# Nanobody variants against a Paenibacillus HEPN domain protein

The target was the Cthe-2314-like HEPN domain-containing protein from Paenibacillus.

Target sequence: MMRYVRYPNQEEWTDIFNRSPFKGFNFSSLDFIDKNVETTDIFDTPILNSNGLQLIQRVRSLNESYILLNFYYELGIPDETEQRKHKDLFINFEAHHYSIKEKFDYYTDVLYFNIFSCWETLGHILNIQYDLKMKRVDFKAIVRSLEKIDTEMFLKLNKIINDVEFKEANKYRHQITHNQLPNIPGLVRTLHKSGVETEKVQEYLCSKNAFKNINSIIELLKKSILIIRK

Starting nanobody, numbered sequentially along the chain: EVQLVESGGGLVQPGRSLTLSCAASGFPISDFDTGWYRQAPGKQRELVAAIDNFDTEYIDSVRGRFTISRDNAKNSIYLQMNSLRPEDTALYYCARDVGLDDDPDEPQYWGQGTQVTVSS

A model of the two together, with the target as the first chain:
Amino acid sequence: MMRYVRYPNQEEWTDIFNRSPFKGFNFSSLDFIDKNVETTDIFDTPILNSNGLQLIQRVRSLNESYILLNFYYELGIPDETEQRKHKDLFINFEAHHYSIKEKFDYYTDVLYFNIFSCWETLGHILNIQYDLKMKRVDFKAIVRSLEKIDTEMFLKLNKIINDVEFKEANKYRHQITHNQLPNIPGLVRTLHKSGVETEKVQEYLCSKNAFKNINSIIELLKKSILIIRK
Amino acid sequence: EVQLVESGGGLVQPGRSLTLSCAASGFPISDFDTGWYRQAPGKQRELVAAIDNFDTEYIDSVRGRFTISRDNAKNSIYLQMNSLRPEDTALYYCARDVGLDDDPDEPQYWGQGTQVTVSS
Repeated sequence: MMRYVRYPNQEEWTDIFNRSPFKGFNFSSLDFIDKNVETTDIFDTPILNSNGLQLIQRVRSLNESYILLNFYYELGIPDETEQRKHKDLFINFEAHHYSIKEKFDYYTDVLYFNIFSCWETLGHILNIQYDLKMKRVDFKAIVRSLEKIDTEMFLKLNKIINDVEFKEANKYRHQITHNQLPNIPGLVRTLHKSGVETEKVQEYLCSKNAFKNINSIIELLKKSILIIRK
Repeated sequence: EVQLVESGGGLVQPGRSLTLSCAASGFPISDFDTGWYRQAPGKQRELVAAIDNFDTEYIDSVRGRFTISRDNAKNSIYLQMNSLRPEDTALYYCARDVGLDDDPDEPQYWGQGTQVTVSS
């Protein structure tokens, strides 16, 4: 059976982009350089410029990866069953579906990683803008640190990091570095930072739900950028 | 001002049920992870159950017996404790930022605690 190796042509690419969360997105909103920003350290201004340029570059990469993800998703991946907890998650797969799923999963992983890299870059920007002097820059940790410094910014960003779609994406992102083949889910033990161990059944994230979640977190990322830029 | 106030503790016989309540103020519980810790005499405080907008988590010894829930309209978190055992005897604390998803190692906002005693 031949492997599926096709890429979208220019018309397909343009059609997908015109239906995507990136249509109408104003990339000038990624410019975090403001002549009116009061900084007493000349090194802070070049660092903000560097993080802003890095964010622009990362968002452009998201756009390219999204188009490919969407393309392979729309070819059809029959891994959605009414009983998603079944042993036979791939019972409706034909040989070509495995190749399509492999490509879809590749771009799923790329998108989750790069979207969270954008949030990390936003964390670096906030670290400098608020002079937080945090040694480890994690977006959630940065947002939490704002609670007593800028409560309004904190409340807006805290809604983002506590959104159901954000939490689902963060869980998936951690799992893709330890993911098993798309087989029957197994028990996962988690050691929490409090020292407590928990157990739960690792559920399979089907392609439809992964695609929906990626679309949702791109919108959350766009909202985060707009909140922070102001 | 962030505040957490527990209630519903008491003395119960083994096998019985008890519901703990935690009234939160100063923050909307829908925007934070919250949970219940307990501290038995001479032991360290341990996480019992946690809840956020996505998931719930329990330690193994209470799974299937305890249920965490919340009511966003009342800004309250609950712990339904069924089939209570003597080893569940502890001071139970409600807490915010309990570590469900890369949260801090130790919560900074706690209640005063409510005593649960399971004894014949």

Every structure and binding outcome here came from a prediction, not a measurement.

## Round 1: G99D+P104E

The CDR3 double mutation G99D+P104E was predicted to diminish binding relative to the starting design, which remained the baseline. Binder Gly99 had hydrogen-bonded through its backbone to target His192, while Pro104 grazed target Arg144. The variant could not be placed reliably, and neither mutation could be blamed alone.

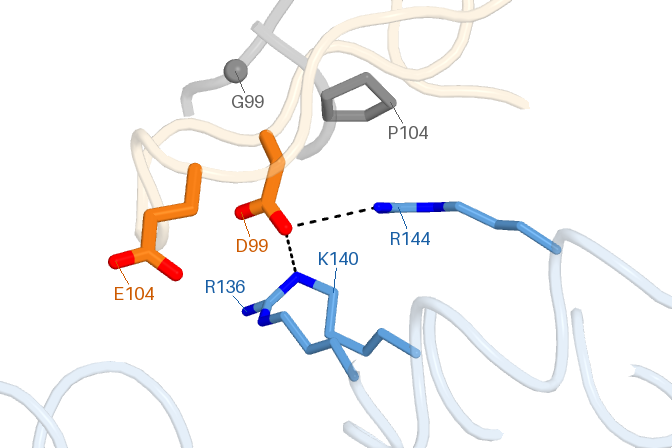
G99D+P104E near target Arg136, Lys140 and Arg144, with old side chains gray, new ones orange and target residues blue. In every panel, a dashed line is a polar contact in that particular model; some don't hold up in repeat predictions, and the text doesn't count them.

## Round 2: Y58Q

Y58Q in CDR2 left computed binding about the same and was not kept. Tyr58 had only brushed target Thr198, and glutamine found no lasting partner. The salt bridge from binder Glu57 to target Lys200 and the packing of binder Ile59 against target Val196 also disappeared, apparently at little cost.

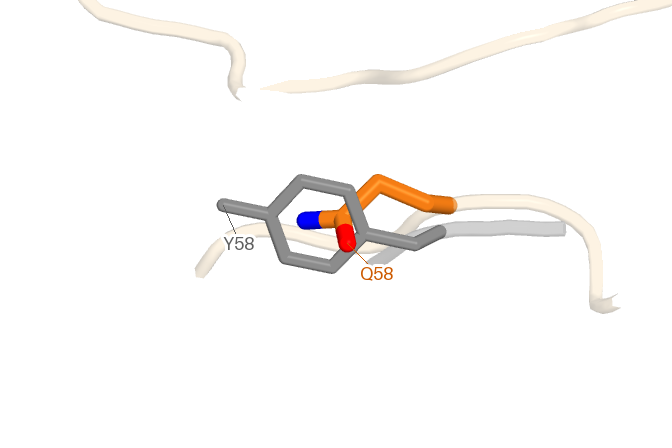
Y58Q, with no target residue near enough to be drawn.

## Round 3: D52W

Computed binding went down sharply with D52W. In the baseline, CDR2 Asp52 lay against Lys167 of a target helix and formed a salt bridge with it. Tryptophan gave no dependable pose; the lost charge, the added bulk or both may have been responsible.

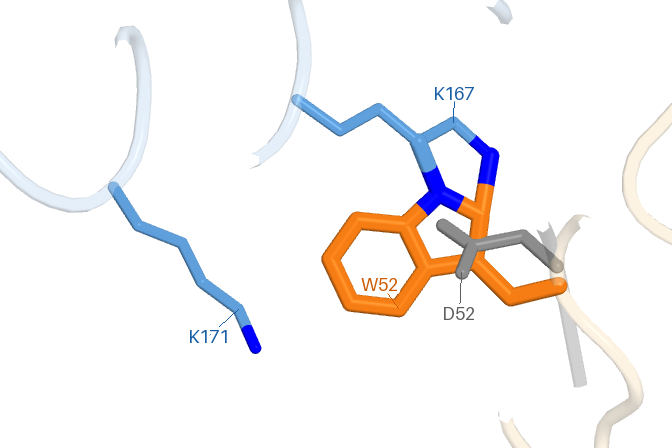
D52W with target Lys167 and Lys171.

## Round 4: D52Y+G99M

D52Y+G99M was strongly disfavored by the calculation. It removed the carboxylate paired with target Lys167 and replaced the flexible glycine whose backbone reached target His192. No reliable complex emerged. The result resembled that of D52W, although methionine might also have contributed.

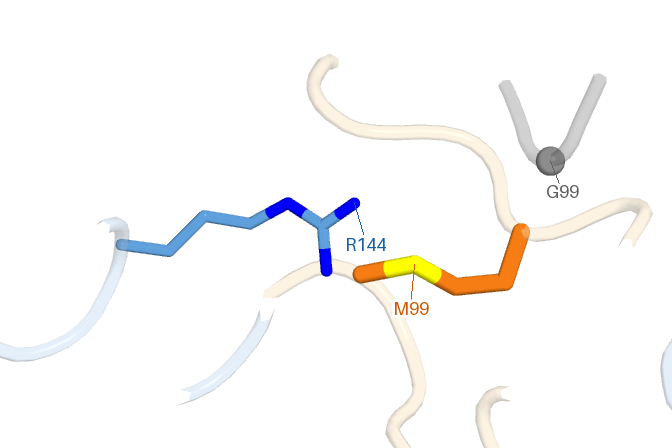
The G99M mutation of the pair, with target Arg144.

## Round 5: E57F

The E57F variant was a much poorer predicted binder. CDR2 Glu57 had rested against Thr198 and Lys200 on a target strand, pairing with the lysine's charge. The variant's position was uncertain, but this baseline seemingly could not accommodate a neutral ring in place of the glutamate.

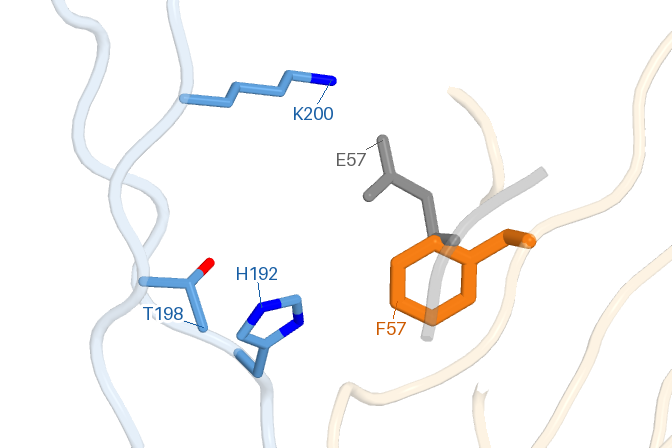
E57F with target His192, Thr198 and Lys200.

## Round 6: F32Y

F32Y in CDR1 was predicted to diminish binding. Phe32 had nestled against Phe154 and Asn158 on a target helix. Tyrosine adds only a hydroxyl, which may have been awkward to fit or bury there, though the model was too uncertain to show this.

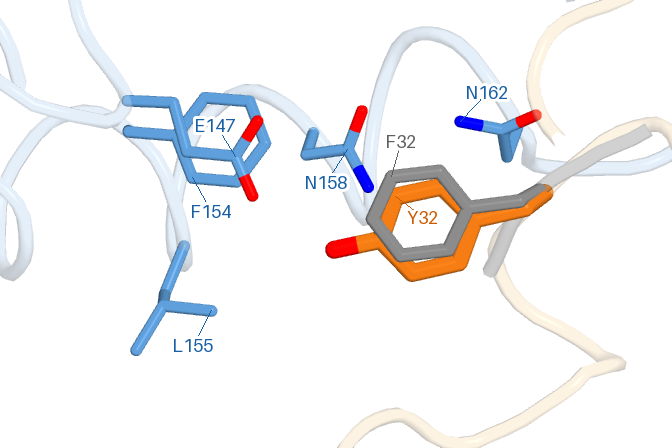
F32Y with target residues including Phe154, Asn158 and Asn162.

## Round 7: F32L

With F32L, computed binding went down steeply. Leucine is hydrophobic but lacks the broad, flat face that phenylalanine presented to target Phe154 and Asn158. No trustworthy pose was obtained, yet the milder loss with tyrosine suggested that the ring mattered.

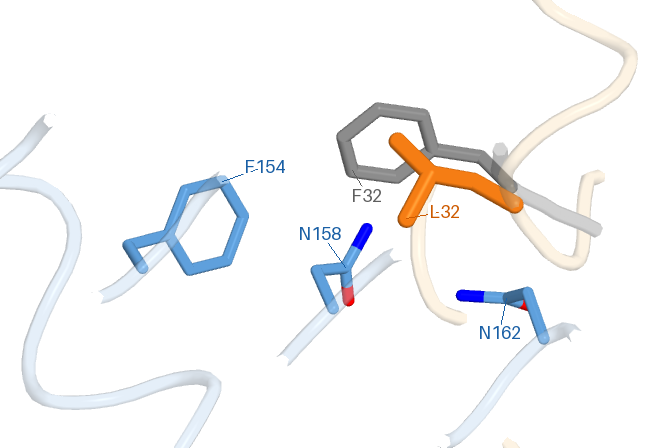
F32L with target Phe154, Asn158 and Asn162.

## Round 8: F32T+D105R

F32T+D105R made a far poorer predicted binder. Threonine removed the ring beside target Phe154, while arginine put a positive charge where CDR3 Asp105 had skimmed target Lys193. Either could have hurt, and the unsettled model did not distinguish them.

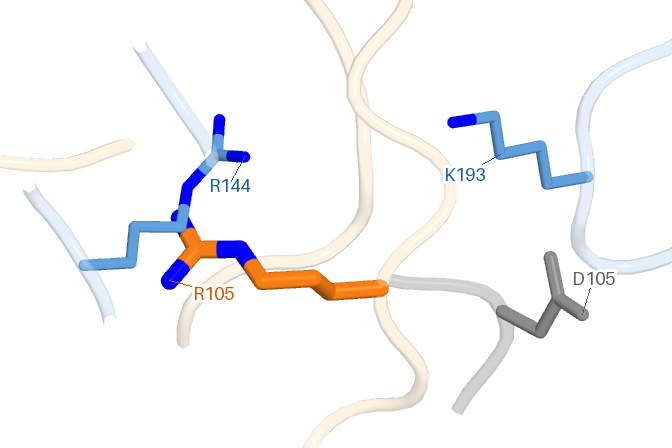
D105R with target Arg144 and Lys193, the variant superimposed on the baseline pose.

## Round 9: R96Y

The calculation heavily disfavored R96Y. Arg96 in CDR3 had formed a salt bridge with Glu147 on a target helix. Tyrosine cannot supply that positive charge, a plausible cause of the loss, although its own contacts could not be established.

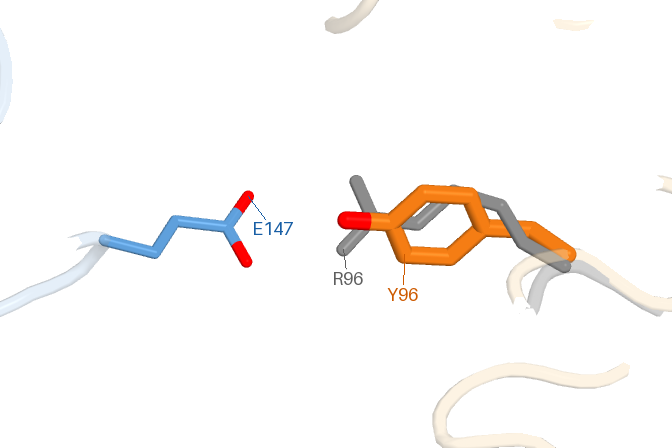
R96Y with target Glu147, the variant superimposed on the baseline pose.

## Round 10: R96N

R96N was also predicted to diminish binding greatly. Asparagine is short and neutral, and again the nanobody had no convincing placement. That both an aromatic and a small polar replacement fared badly pointed to a need for arginine's charge and reach toward target Glu147.

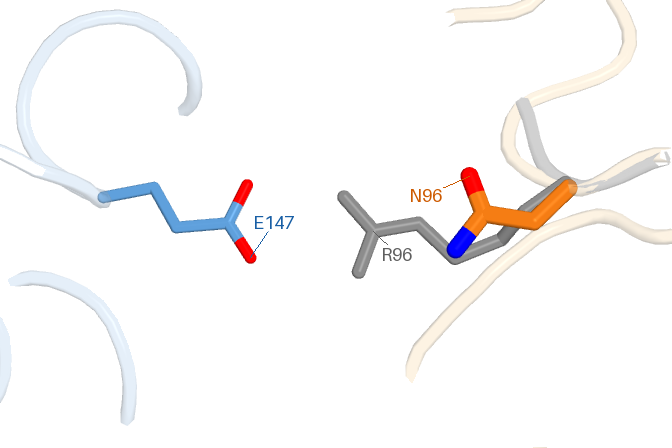
R96N with target Glu147, the variant superimposed on the baseline pose.

## Round 11: D31F

Computed binding went down with D31F. CDR1 Asp31 had made a salt bridge to target Lys159 and backbone hydrogen bonds to target Asn158 and Asn162. Phenylalanine necessarily gave up the charge pair, a likely cost; whether the backbone bonds survived was unresolved.

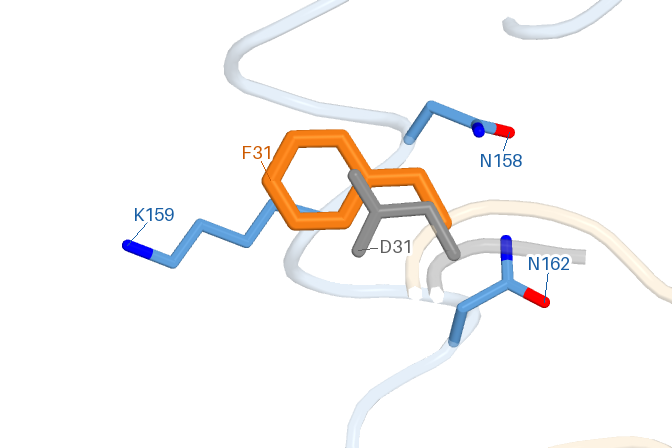
D31F with target Asn158, Lys159 and Asn162.

## Round 12: D105P

D105P made little difference to predicted binding and was not retained. Proline exchanged aspartate's glancing contact with target Lys193 for packing against target Arg144, while binder Ile59 lost touch with target Val196. Position 105 appeared not to need its charge.

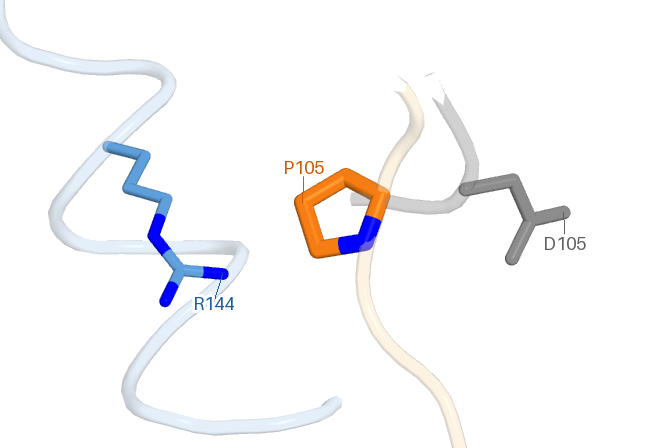
D105P with target Arg144, the old binder superimposed on the new pose.

## Round 13: D103L

The calculation was essentially indifferent to D103L, so the baseline stood. CDR3 Asp103 had made only marginal contact with target Arg144 and Lys193. Leucine settled against that arginine, but the added packing brought no evident benefit.

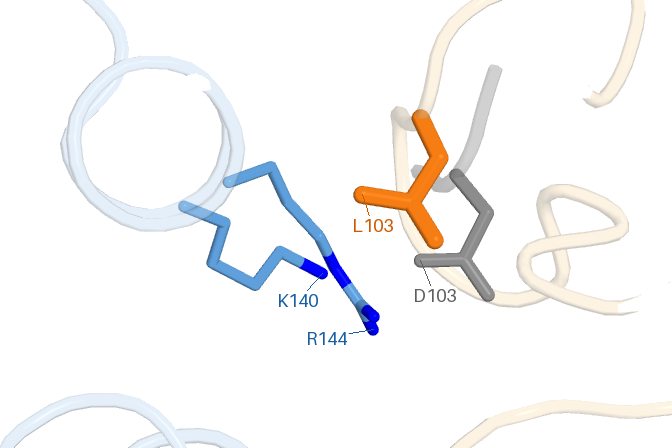
D103L with target Lys140 and Arg144.

## Round 14: D52H

D52H gave a much poorer predicted binder. Mostly neutral histidine could not reproduce the salt bridge to target Lys167, and its placement was unreliable. All the replacements for Asp52 both added a ring and removed the charge, so size and charge could not be separated.

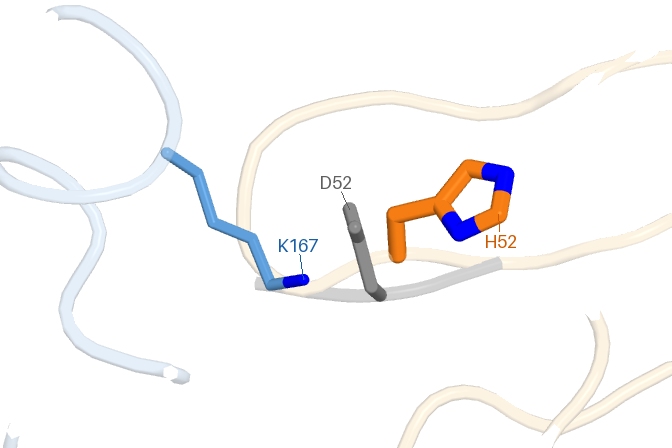
D52H with target Lys167, the variant superimposed on the baseline pose.

## Round 15: F54Y+D105G

F54Y+D105G was predicted to boost binding and became the baseline. CDR2 Tyr54 lay against target Lys167, Glu168 and Lys171, just as phenylalanine had. Gly105 had no persistent contact, whereas aspartate had grazed target Lys193. These contacts did not explain the gain, and neither mutation was tested alone.

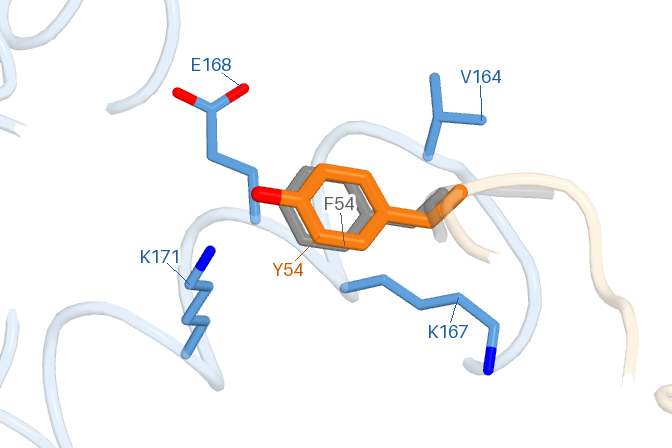
F54Y with target Val164, Lys167, Glu168 and Lys171.

## Round 16: G99D

Computed binding went up with G99D, which was carried forward. In the new baseline, Gly99 had no stable target contact. Aspartate formed salt bridges with target Lys140 and Arg144 and leaned on the arginine, probably outweighing repulsion from nearby target Asp138.

The pose also shifted. Binder Asp33 paired with target Lys167, and binder Glu57 gained a salt bridge to target Lys171 and a hydrogen bond to target Thr198, while binder Asp101 lost its bridge to target Lys140. The contrast with round 1 could reflect the absence of P104E, the changed baseline or both.

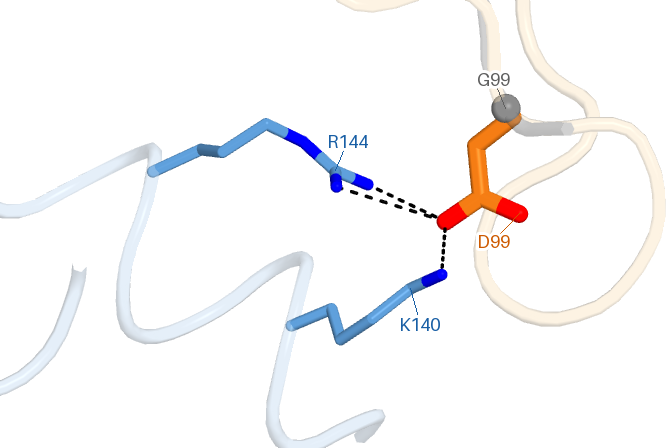
G99D with target Lys140 and Arg144, the old binder superimposed on the new pose.

## Round 17: E57F

E57F was favored by the calculation on this baseline and was kept. Glutamate's links to target Lys171 and Thr198 gave way to a phenyl ring resting against target His192. Binder Asp55 took over the salt bridge to Lys171 and packed against target Lys200, and binder Asp101 gained a hydrogen bond to the backbone of target Lys193.

The same mutation had been strongly disfavored in round 5. The intervening mutations and shifted pose may have let the ring fit while a neighboring acid satisfied the lysines.

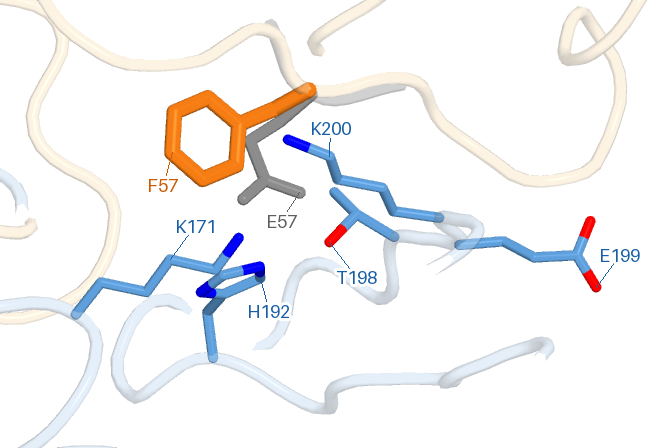
E57F with target residues including Lys171, His192, Thr198 and Lys200.

## The best design and what the target favors

The best design carried F54Y+E57F+G99D+D105G. It was a far better predicted binder than the start, with an interface modelled at moderate confidence.

Final sequence: EVQLVESGGGLVQPGRSLTLSCAASGFPISDFDTGWYRQAPGKQRELVAAIDNYDTFYIDSVRGRFTISRDNAKNSIYLQMNSLRPEDTALYYCARDVDLDDDPGEPQYWGQGTQVTVSS

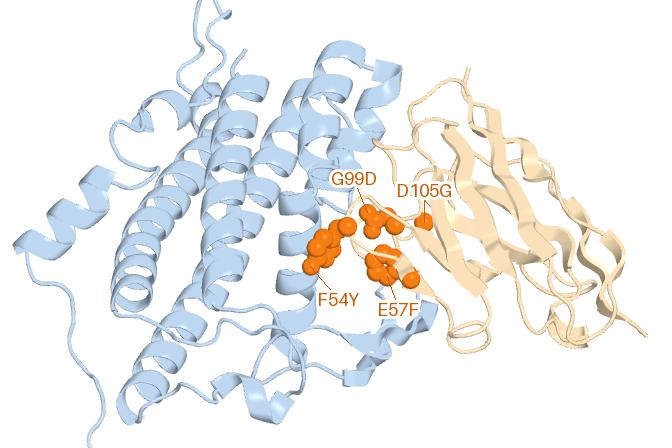
The final complex, with the target pale blue, the binder pale orange and side chains that differ from the start as orange spheres.

The predictions favored a largely acidic binder surface facing the target's lysines and arginines. In the final model, binder Asp31 paired with target Lys159, Asp99 with target Lys140 and Arg144, and Asp55 with target Lys171 and Lys200, while Asp52 lay against target Lys167. Binder Asp33, Asp102 and Asp103 added further salt bridges. Opposite target Glu147, the preference was for the long, positive Arg96.

Aromatic packing complemented these charges: binder Phe32 against target Phe154, Tyr54 along target Lys167 and Glu168, and Phe57 against target His192, the last favored only with the other retained mutations present. Binder positions 58, 103 and 105 tolerated some change. The calculations argued against rings at binder positions 31 and 52, neutral replacements for Arg96, and shrinking or hydroxylating Phe32.